Designing a nanobody against a metallo-beta-lactamase domain-containing protein

The target is a metallo-beta-lactamase domain-containing protein from Panagrolaimus davidi.

Target sequence, possibly one domain of the protein: MLLLFQSNSTFLTPNVKIIKTPGHTSEDISVIVSNTDKYGTIAISGDIFISDKDIDFPMMWKKFSHDIHEQEHSRRELICAANFIVPGHGKVFKVSSEIKNGVNCGNNENGRNHGFSRGRFN

Starting nanobody, numbered sequentially rather than by an antibody scheme: QVQLVESGGGLVQAGGSLRLSCAASRRLSDDNTMAWFRQAPGKEREFVAKIFVLHDFATYGDSVKGRFTISRDKGKNTVYLQMDSLKPEDTAVYYCAALEEMLMYVDESDVDYWGQGTQVTVSS

Structure prediction before any mutation:
């Protein structure tokens, strides 16, 4: 388990994936479980998300972050991948469409070839 | 409303192994966290290991990491603690615990249901 993978992710089973999500420490990982009956896709983030409250109060996670820019990237990846998140210090919470829009999770296409694509917040 | 019954405790020599079992009285929910705690005489109860029912993700206390393994049997509503390379300081009453929520860090106060405990004694 220690030297898990050379890439950013690896599958343990078809519906369980481990991804690298650094930022709170230099070596954080998250577990993504897909196709669950109750949660759809759920991400177990550890302290990448302290609790659901740190979305509205970013200093809750920023003041403990090893690298704020890495953690912002990791948080965005989890928000965009998951329907629910299990944070490090709180109850599982839903990743609402509002939250996904806040980090611009939509299907991004350059405007040159296709029409408007959703996913932009504001 | 969940009954937890531990078994498998006993006396073992240092360096030996034991496997504890915890049978739950009803089917475990995907929302549940199952855990083991232990309490040595005169000490506070301490976290040993936990497992999420949803997908078997497990974490361990620092003092047991690499020696103990938590697992479960979906068919039997049973959680196990395999204890290898046992030391005298592992001597304690071991408690099975259940939480109605998935929590990454499990504290004693988060536990919703406790088993009655099983004694593990490790002799020198």
């Amino acid at each position: 388990m220690l030297l898990l993978f050379q890439s950013n992710s690896t599958f343990l089973t078809p519906n369980v994936k481990i991804i690298k999500t650094p930022g709170h420490t230099s070596e954080d990982i998250s577990v993504i479980v897909s196709n669950t009956d109750k949660y759809g896709t759920i991400a177990i983030s550890g302290d990448i998300f302290i609790s659901d409250k740190d979305i509205d109060f970013p200093m809750m996670w920023k003041k403990f972050s090893h690298d704020i820019h890495e953690q912002e990237h990791s948080r965005r990846e989890l928000i965009c991948a998951a329907n629910f998140i299990v944070p490090g210090h709180g109850k599982v919470f839903k990743v609402s469409s509002e939250i996904k829009n806040g980090v611009n999770c939509g299907n991004n296409e350059n405007g040159r070839n296709h029409g408007f694509s959703r996913g932009r917040f504001n | 409303q969940v009954q937890l019954v531990e078994s498998g405790g006993g006396l073992v020599q240092a360096g030996g192994s034991l496997r504890l079992s915890c049978a739950a009285s009803r089917r475990l929910s995907d929302d549940n966290t199952m855990a083991w705690f232990r309490q040595a005489p005169g000490k506070e109860r301490e976290f040993v290991a936990k497992i999420f029912v949803l997908h078997d993700f497990a974490t361990y206390g620092d003092s047991v990491k690499g020696r103990f393994t938590i697992s479960r049997d979906k068919g039997k509503n049973t959680v196990y603690l395999q204890m290898d390379s046992l030391k005298p300081e592992d001597t304690a009453v071991y408690y099975c615990a259940a939480l109605e929520e998935m929590l990454m860090y499990v504290d004693e106060s988060d536990v919703d249901y406790w088993g009655q405990g099983t004694q593990v004694t490790v002799s020198s």

Nothing here is measured: all structures and effects on binding come from computational prediction.

1. Is the D31V/H55K candidate worth pursuing for binding? No, it is predicted to bind far worse than the starting design. D31, in the binder's CDR1, forms a salt bridge with target K38 and a hydrogen bond to target Y39, neither of which a valine side chain can make. H55, in CDR2, rests on the target's strand residues V16 and V33, a greasy place for a charged lysine. The candidate has no reliable docked arrangement, and either edit could be responsible.

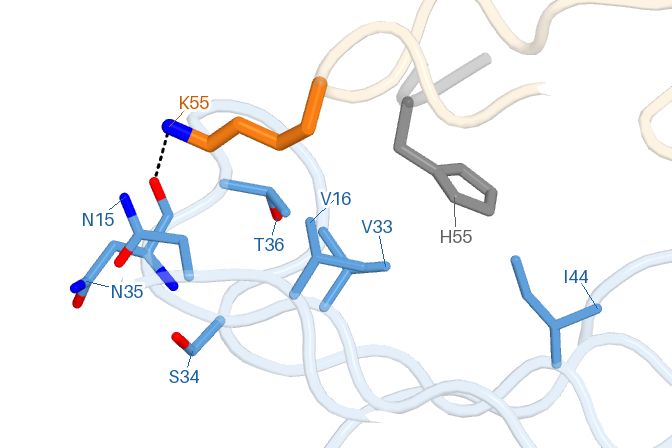
H55K near target V16 and V33, with the old side chain gray, the new one orange and the target's residues blue. Throughout, dashed lines are the polar contacts of just the one model drawn; the text counts only contacts that most of the models share.

2. Is L54R expected to bind less well than the best design so far? Yes, much weaker binding is predicted. The binder's L54, in CDR2, lies against target loop residue T36. With arginine, no dependable complex emerges. A long, positive side chain probably suits this spot poorly, especially with target K38 in the same loop.

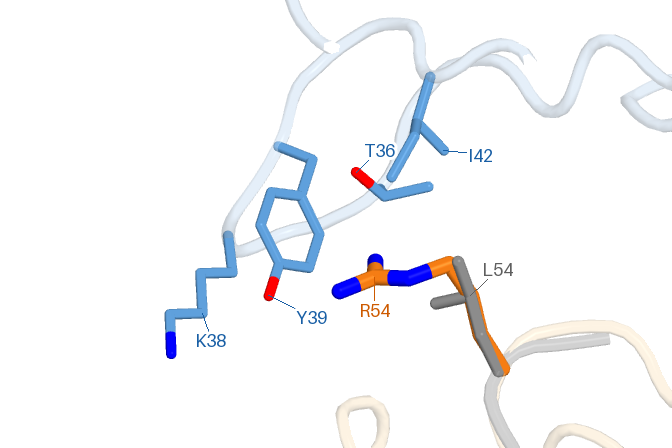
L54R, laid onto the earlier design's pose, with target T36, K38, Y39 and I42.

3. What is the binding consequence of F52D? Predicted binding is greatly reduced. The ring of F52, in the binder's CDR2, covers I44 on a target strand, and the aspartate candidate cannot be placed with confidence. The likely cost is the exchange of a broad hydrophobic surface for a small charged group that prefers water. The starting design remains the best so far.

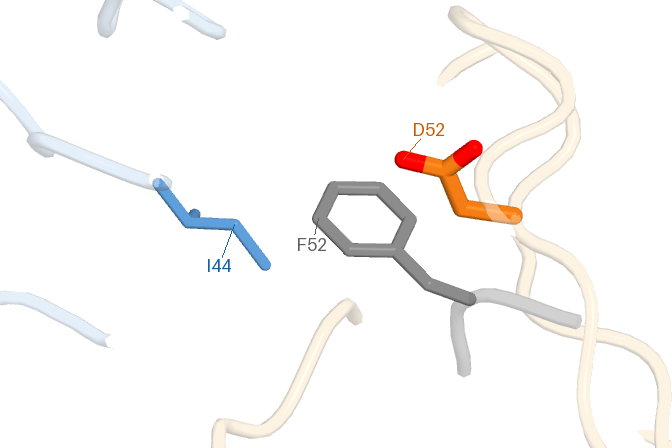
F52D beside target I44.

4. Is D30E/D31S predicted to be the better binder here? Yes, it is predicted to be better, and both edits are carried forward. In CDR1, D30 has no consistent contact with the target, whereas the longer E30 hydrogen-bonds to the backbone of target D37 and K38 and leans on D37, despite their like charges. S31 gives up the aspartate's salt bridge to target K38 and its hydrogen bond to Y39, but hydrogen-bonds to K38. The new hold on the backbone may outweigh those losses, though neither edit can be credited alone.

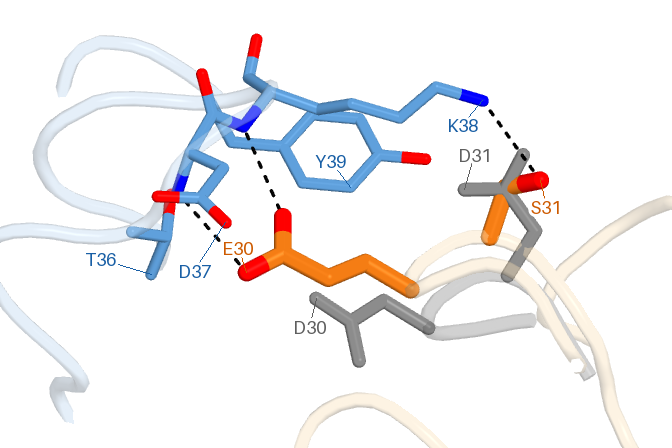
D30E/D31S with the target loop of T36, D37, K38 and Y39.

5. What would you expect if S31R were applied to the binder? Much weaker binding is expected. The small serine hydrogen-bonds to target K38, while the arginine candidate has no trustworthy pose. Arginine would bring bulk and a positive charge up to that lysine, so crowding and repulsion are both plausible causes.

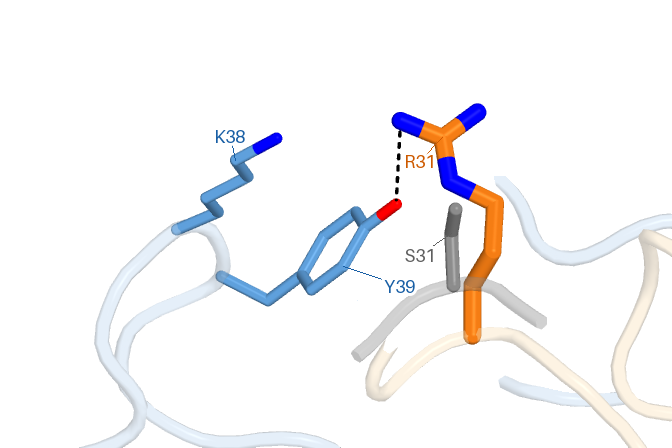
S31R near target K38 and Y39.

6. Is E30D/L103G worth pursuing for binding? No, it is predicted to bind far worse, with no settled position on the target. Shortening the binder's E30 may put the backbone of target D37 and K38 out of reach. L103 only grazes target G90 and K91, but glycine could loosen the binder's CDR3 loop. The starting design docks with D30, so the shorter acid is not necessarily the whole explanation.

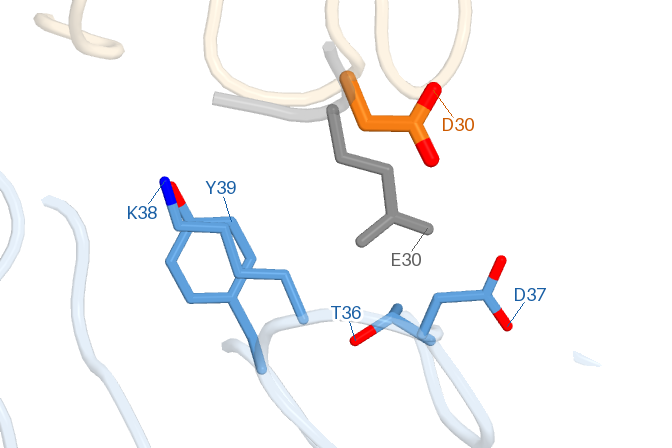
E30D with target T36, D37, K38 and Y39.

7. Is L54F expected to bind less well than the best design so far? Yes, far weaker binding is predicted. Like leucine, the phenylalanine contacts target T36, and it also reaches I42. Meanwhile the binder's E30 stops packing against target D37. The ring may nudge CDR1 out of place, but these contacts do not fully explain so large a drop.

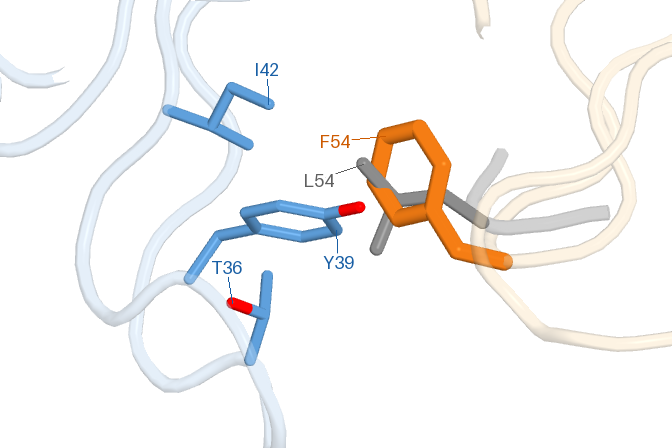
L54F among target T36, Y39 and I42.

8. What does Y105L do to binding? It reduces predicted binding. Y105, in the binder's CDR3, lies against target loop residues G88 and H89, and leucine keeps only H89. Contacts appear elsewhere, from binder E30 to target K38, L103 to G90 and M104 to I44, without making up the difference. This polar part of the target may favor a side chain with more reach and a polar tip.

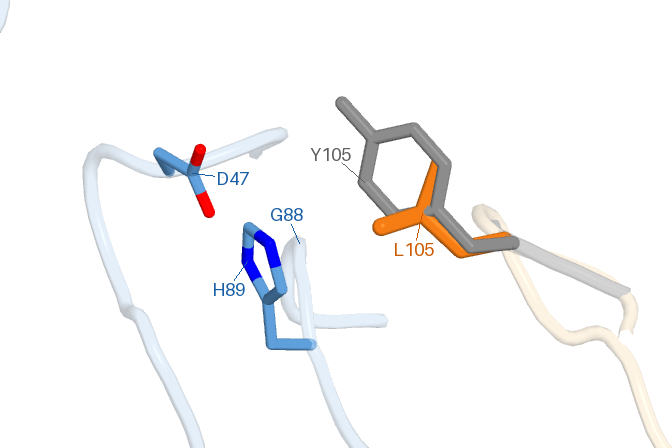
Y105L with target D47, G88 and H89.

9. Is E30N predicted to be the better binder here? No, it is predicted to be far worse. Asparagine removes the like-charge pairing between the binder's E30 and target D37, which might seem helpful, yet no convincing complex forms. Being shorter and neutral, it probably cannot reproduce glutamate's hydrogen bonds to the backbone of target D37 and K38.

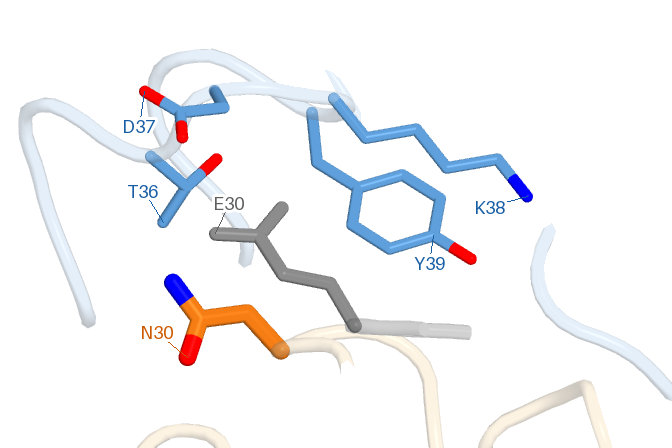
E30N with target T36, D37, K38 and Y39.

10. What would you expect from applying S29R/E30L to the binder? Much weaker binding is expected. In CDR1, S29 hydrogen-bonds to target K38, and E30 holds the backbone of target D37 and K38. The edits put a positive charge near the lysine and remove the glutamate's hydrogen-bond acceptors. The pose becomes uncertain, and this candidate cannot separate the two effects.

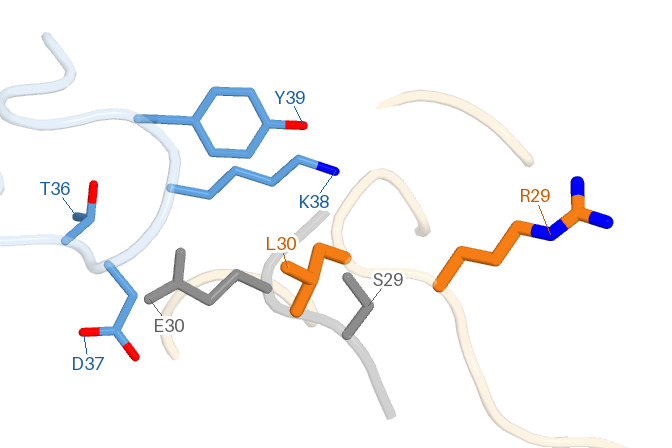
S29R/E30L with target T36, D37, K38 and Y39.

11. Is E30L on its own worth pursuing for binding? No, it is predicted to bind far worse, again without a reliable pose. Leucine might pack against target D37, but its side chain cannot hydrogen-bond to the loop's backbone. This edit alone is enough to produce a large loss, so the cost of S29R stays unknown. Together with E30N, it suggests that the position needs both reach and a good acceptor.

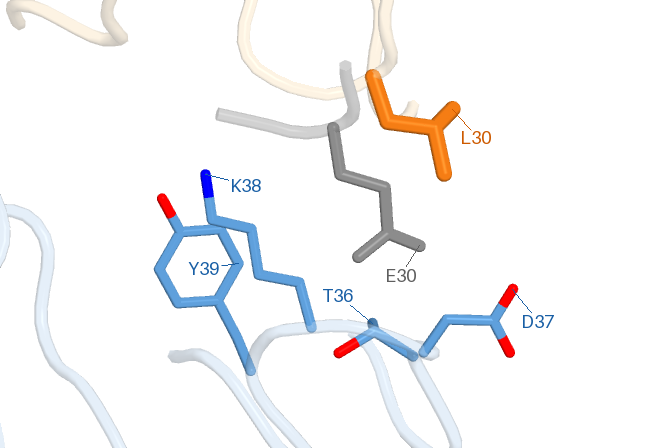
E30L with target T36, D37, K38 and Y39.

12. Is F52L expected to bind less well than the best design so far? Yes, weaker binding is predicted. Here the binder's F52 spans target I44 and V86, while leucine merely brushes I44. Binder F57 also loses its contact with target I44, although M104 gains one. The loss is milder than with aspartate, which suggests that hydrophobicity helps and that the ring's size adds to it.

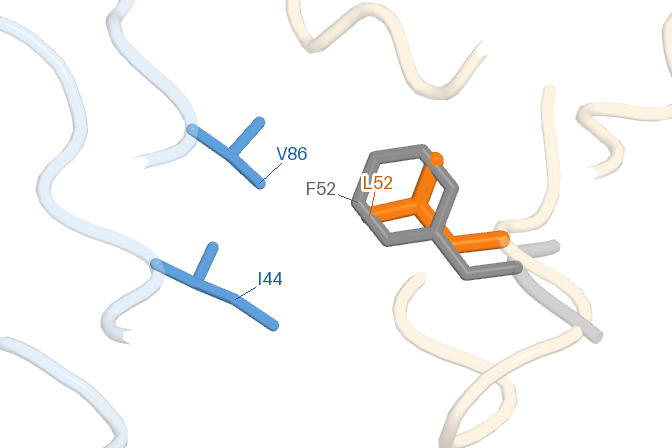
F52L with target I44 and V86.

13. How does L54T affect binding? Predicted binding falls sharply. Leucine packs against target T36, but the threonine candidate finds no dependable placement. Threonine is probably too small and polar to fill the space. With arginine and phenylalanine also faring badly, the position seems selective for both size and chemistry.

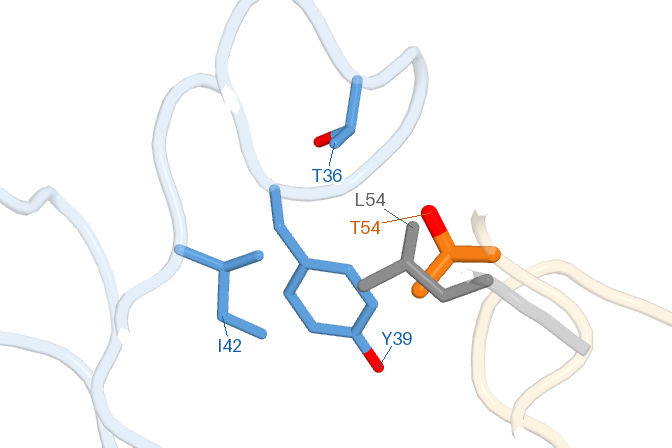
L54T among target T36, Y39 and I42.

14. Is Y105R predicted to be the better binder here? Yes, it is predicted to be better, and the edit joins D30E/D31S in the best design so far. Tyrosine only packs against target G88 and H89 in the preceding design. Arginine keeps the packing on H89, forms a salt bridge with target D47, and hydrogen-bonds to H89 and the backbone of G88. Its long, positively charged side chain appears to supply the polar interactions that leucine cannot.

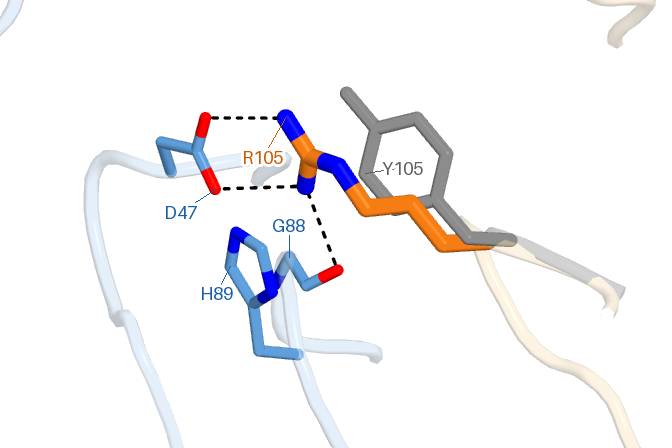
Y105R with target D47, G88 and H89.

15. What would you expect if S31A/L54K were applied to the binder? Much weaker binding is expected, with no credible docked arrangement. At this stage the binder's S31 makes only glancing contact with target K38 and Y39, while L54 rests on target V33 and T36. Alanine removes a hydroxyl, and lysine brings charge to a largely nonpolar contact. The L54R result makes lysine the likelier cause, but the edits are not separated.

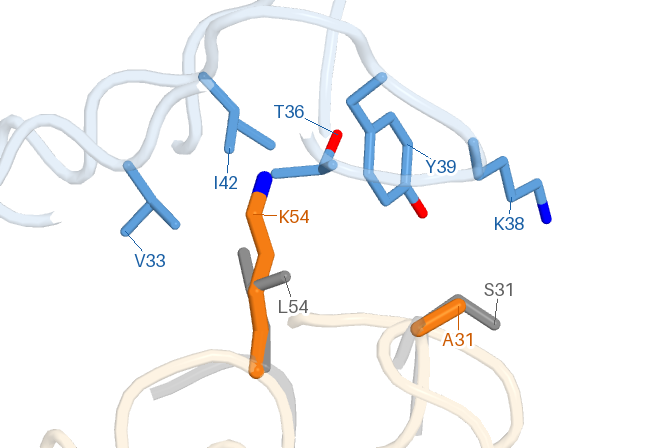
S31A/L54K, laid onto the earlier design's pose, with target V33, T36, K38, Y39 and I42.

16. Is L54I worth pursuing for binding? Yes, it is predicted to bind better, and it is kept. Leucine contacts target V33 and T36, whereas isoleucine contacts T36 and Y39. The binder's S31 also gains a hydrogen bond to target Y39, and M102 reaches target I42. Isoleucine preserves leucine's size and hydrophobicity but branches closer to the backbone, which may seat the binder more snugly against this loop.

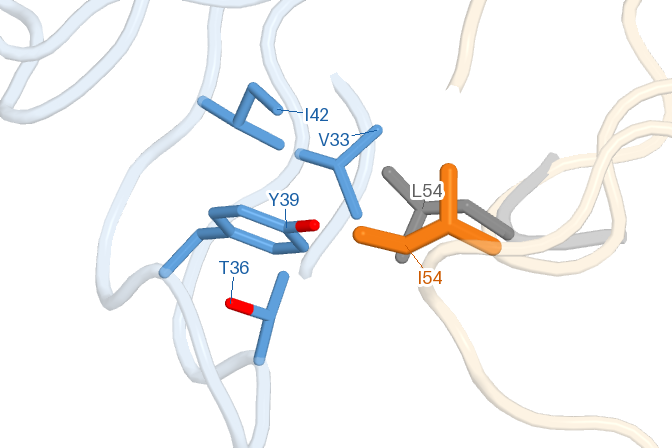
L54I among target V33, T36, Y39 and I42.

17. With I54 and R105 in place, is F52L expected to bind less well than the best design so far? Yes, weaker binding is predicted again. Leucine now packs against target I44 but misses V86, which phenylalanine reaches, and the binder's M104 loses its contact with target G46. The same outcome in two backgrounds supports a preference for the larger ring.

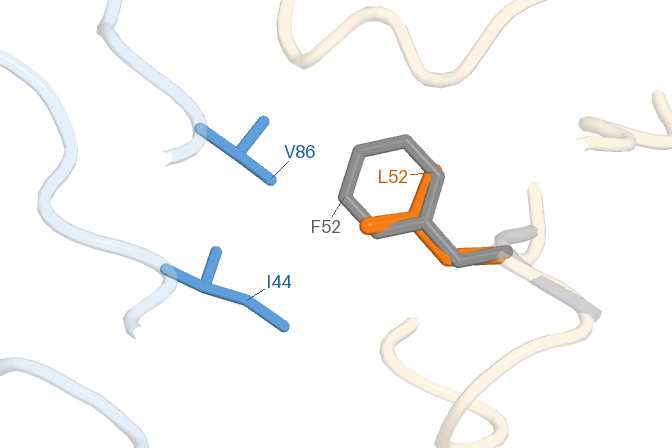
F52L with target I44 and V86.

18. What is the binding consequence of F57L? Predicted binding is enhanced, and the edit is retained. In CDR2, F57 lies on target strand residues V31 and I44, while leucine lies on V31 and L12. In CDR1, E30 gains packing against target K38 and Y39, and S31 a hydrogen bond to K38. However, binder F52 loses target V86, and M102 loses I42. The smaller side chain may let the binder settle toward the K38 loop, so the benefit need not be local.

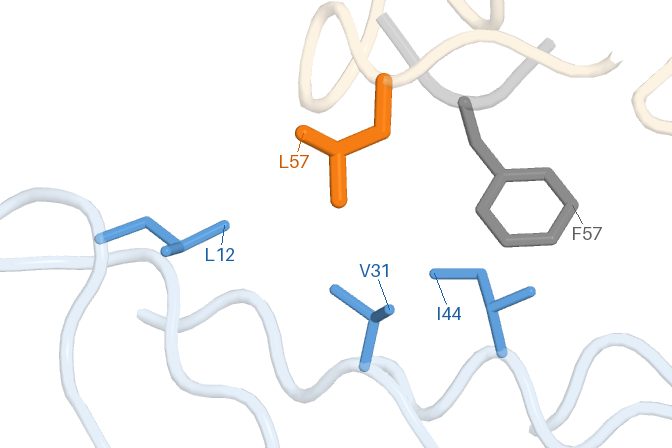
F57L among target L12, V31 and I44.

The best design overall carries D30E/D31S/L54I/F57L/Y105R. It has a confidently modelled interface and is predicted to bind far better than the starting design.

Final sequence: QVQLVESGGGLVQAGGSLRLSCAASRRLSESNTMAWFRQAPGKEREFVAKIFVIHDLATYGDSVKGRFTISRDKGKNTVYLQMDSLKPEDTAVYYCAALEEMLMRVDESDVDYWGQGTQVTVSS

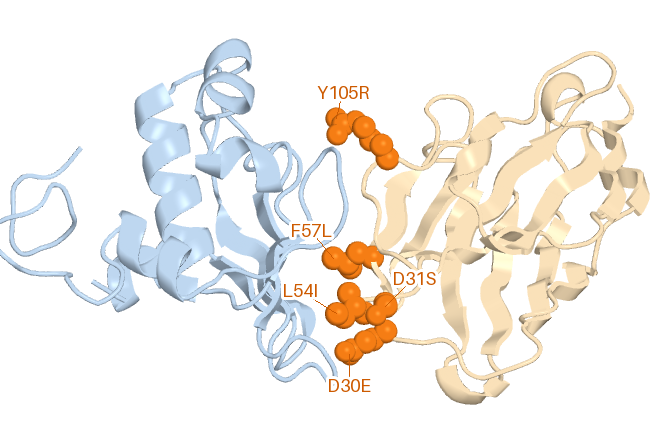
The whole final complex, with the target pale blue, the binder pale orange and the side chains that differ from the start as orange spheres.

The predictions favor a binder that covers the target's hydrophobic strands and holds its loops with polar groups. In CDR1, they favor glutamate at 30 for the backbone of target D37 and K38, flanked by small serines that hydrogen-bond to K38 and, from 31, to Y39. In CDR2, they favor an aromatic ring at 52 over target I44, isoleucine at 54 against T36 and Y39, and leucine at 57 on L12 and V31. The binder's H55, never edited alone, covers target V16, V31, V33 and I44.

In CDR3, they favor arginine at 105, facing target D47, G88 and H89. The binder's E101 pairs with target K91, M102 packs against Y39 and V86, and M104 against I44, G46 and G88, although no alternatives are tested at these positions.

The predictions disfavor asparagine or leucine at binder position 30, arginine at 31, aspartate or leucine at 52, charged, small polar or aromatic side chains at 54, and leucine at 105. Fit appears to matter more than residue class: replacing phenylalanine with leucine improves predicted binding at 57 and weakens it at 52.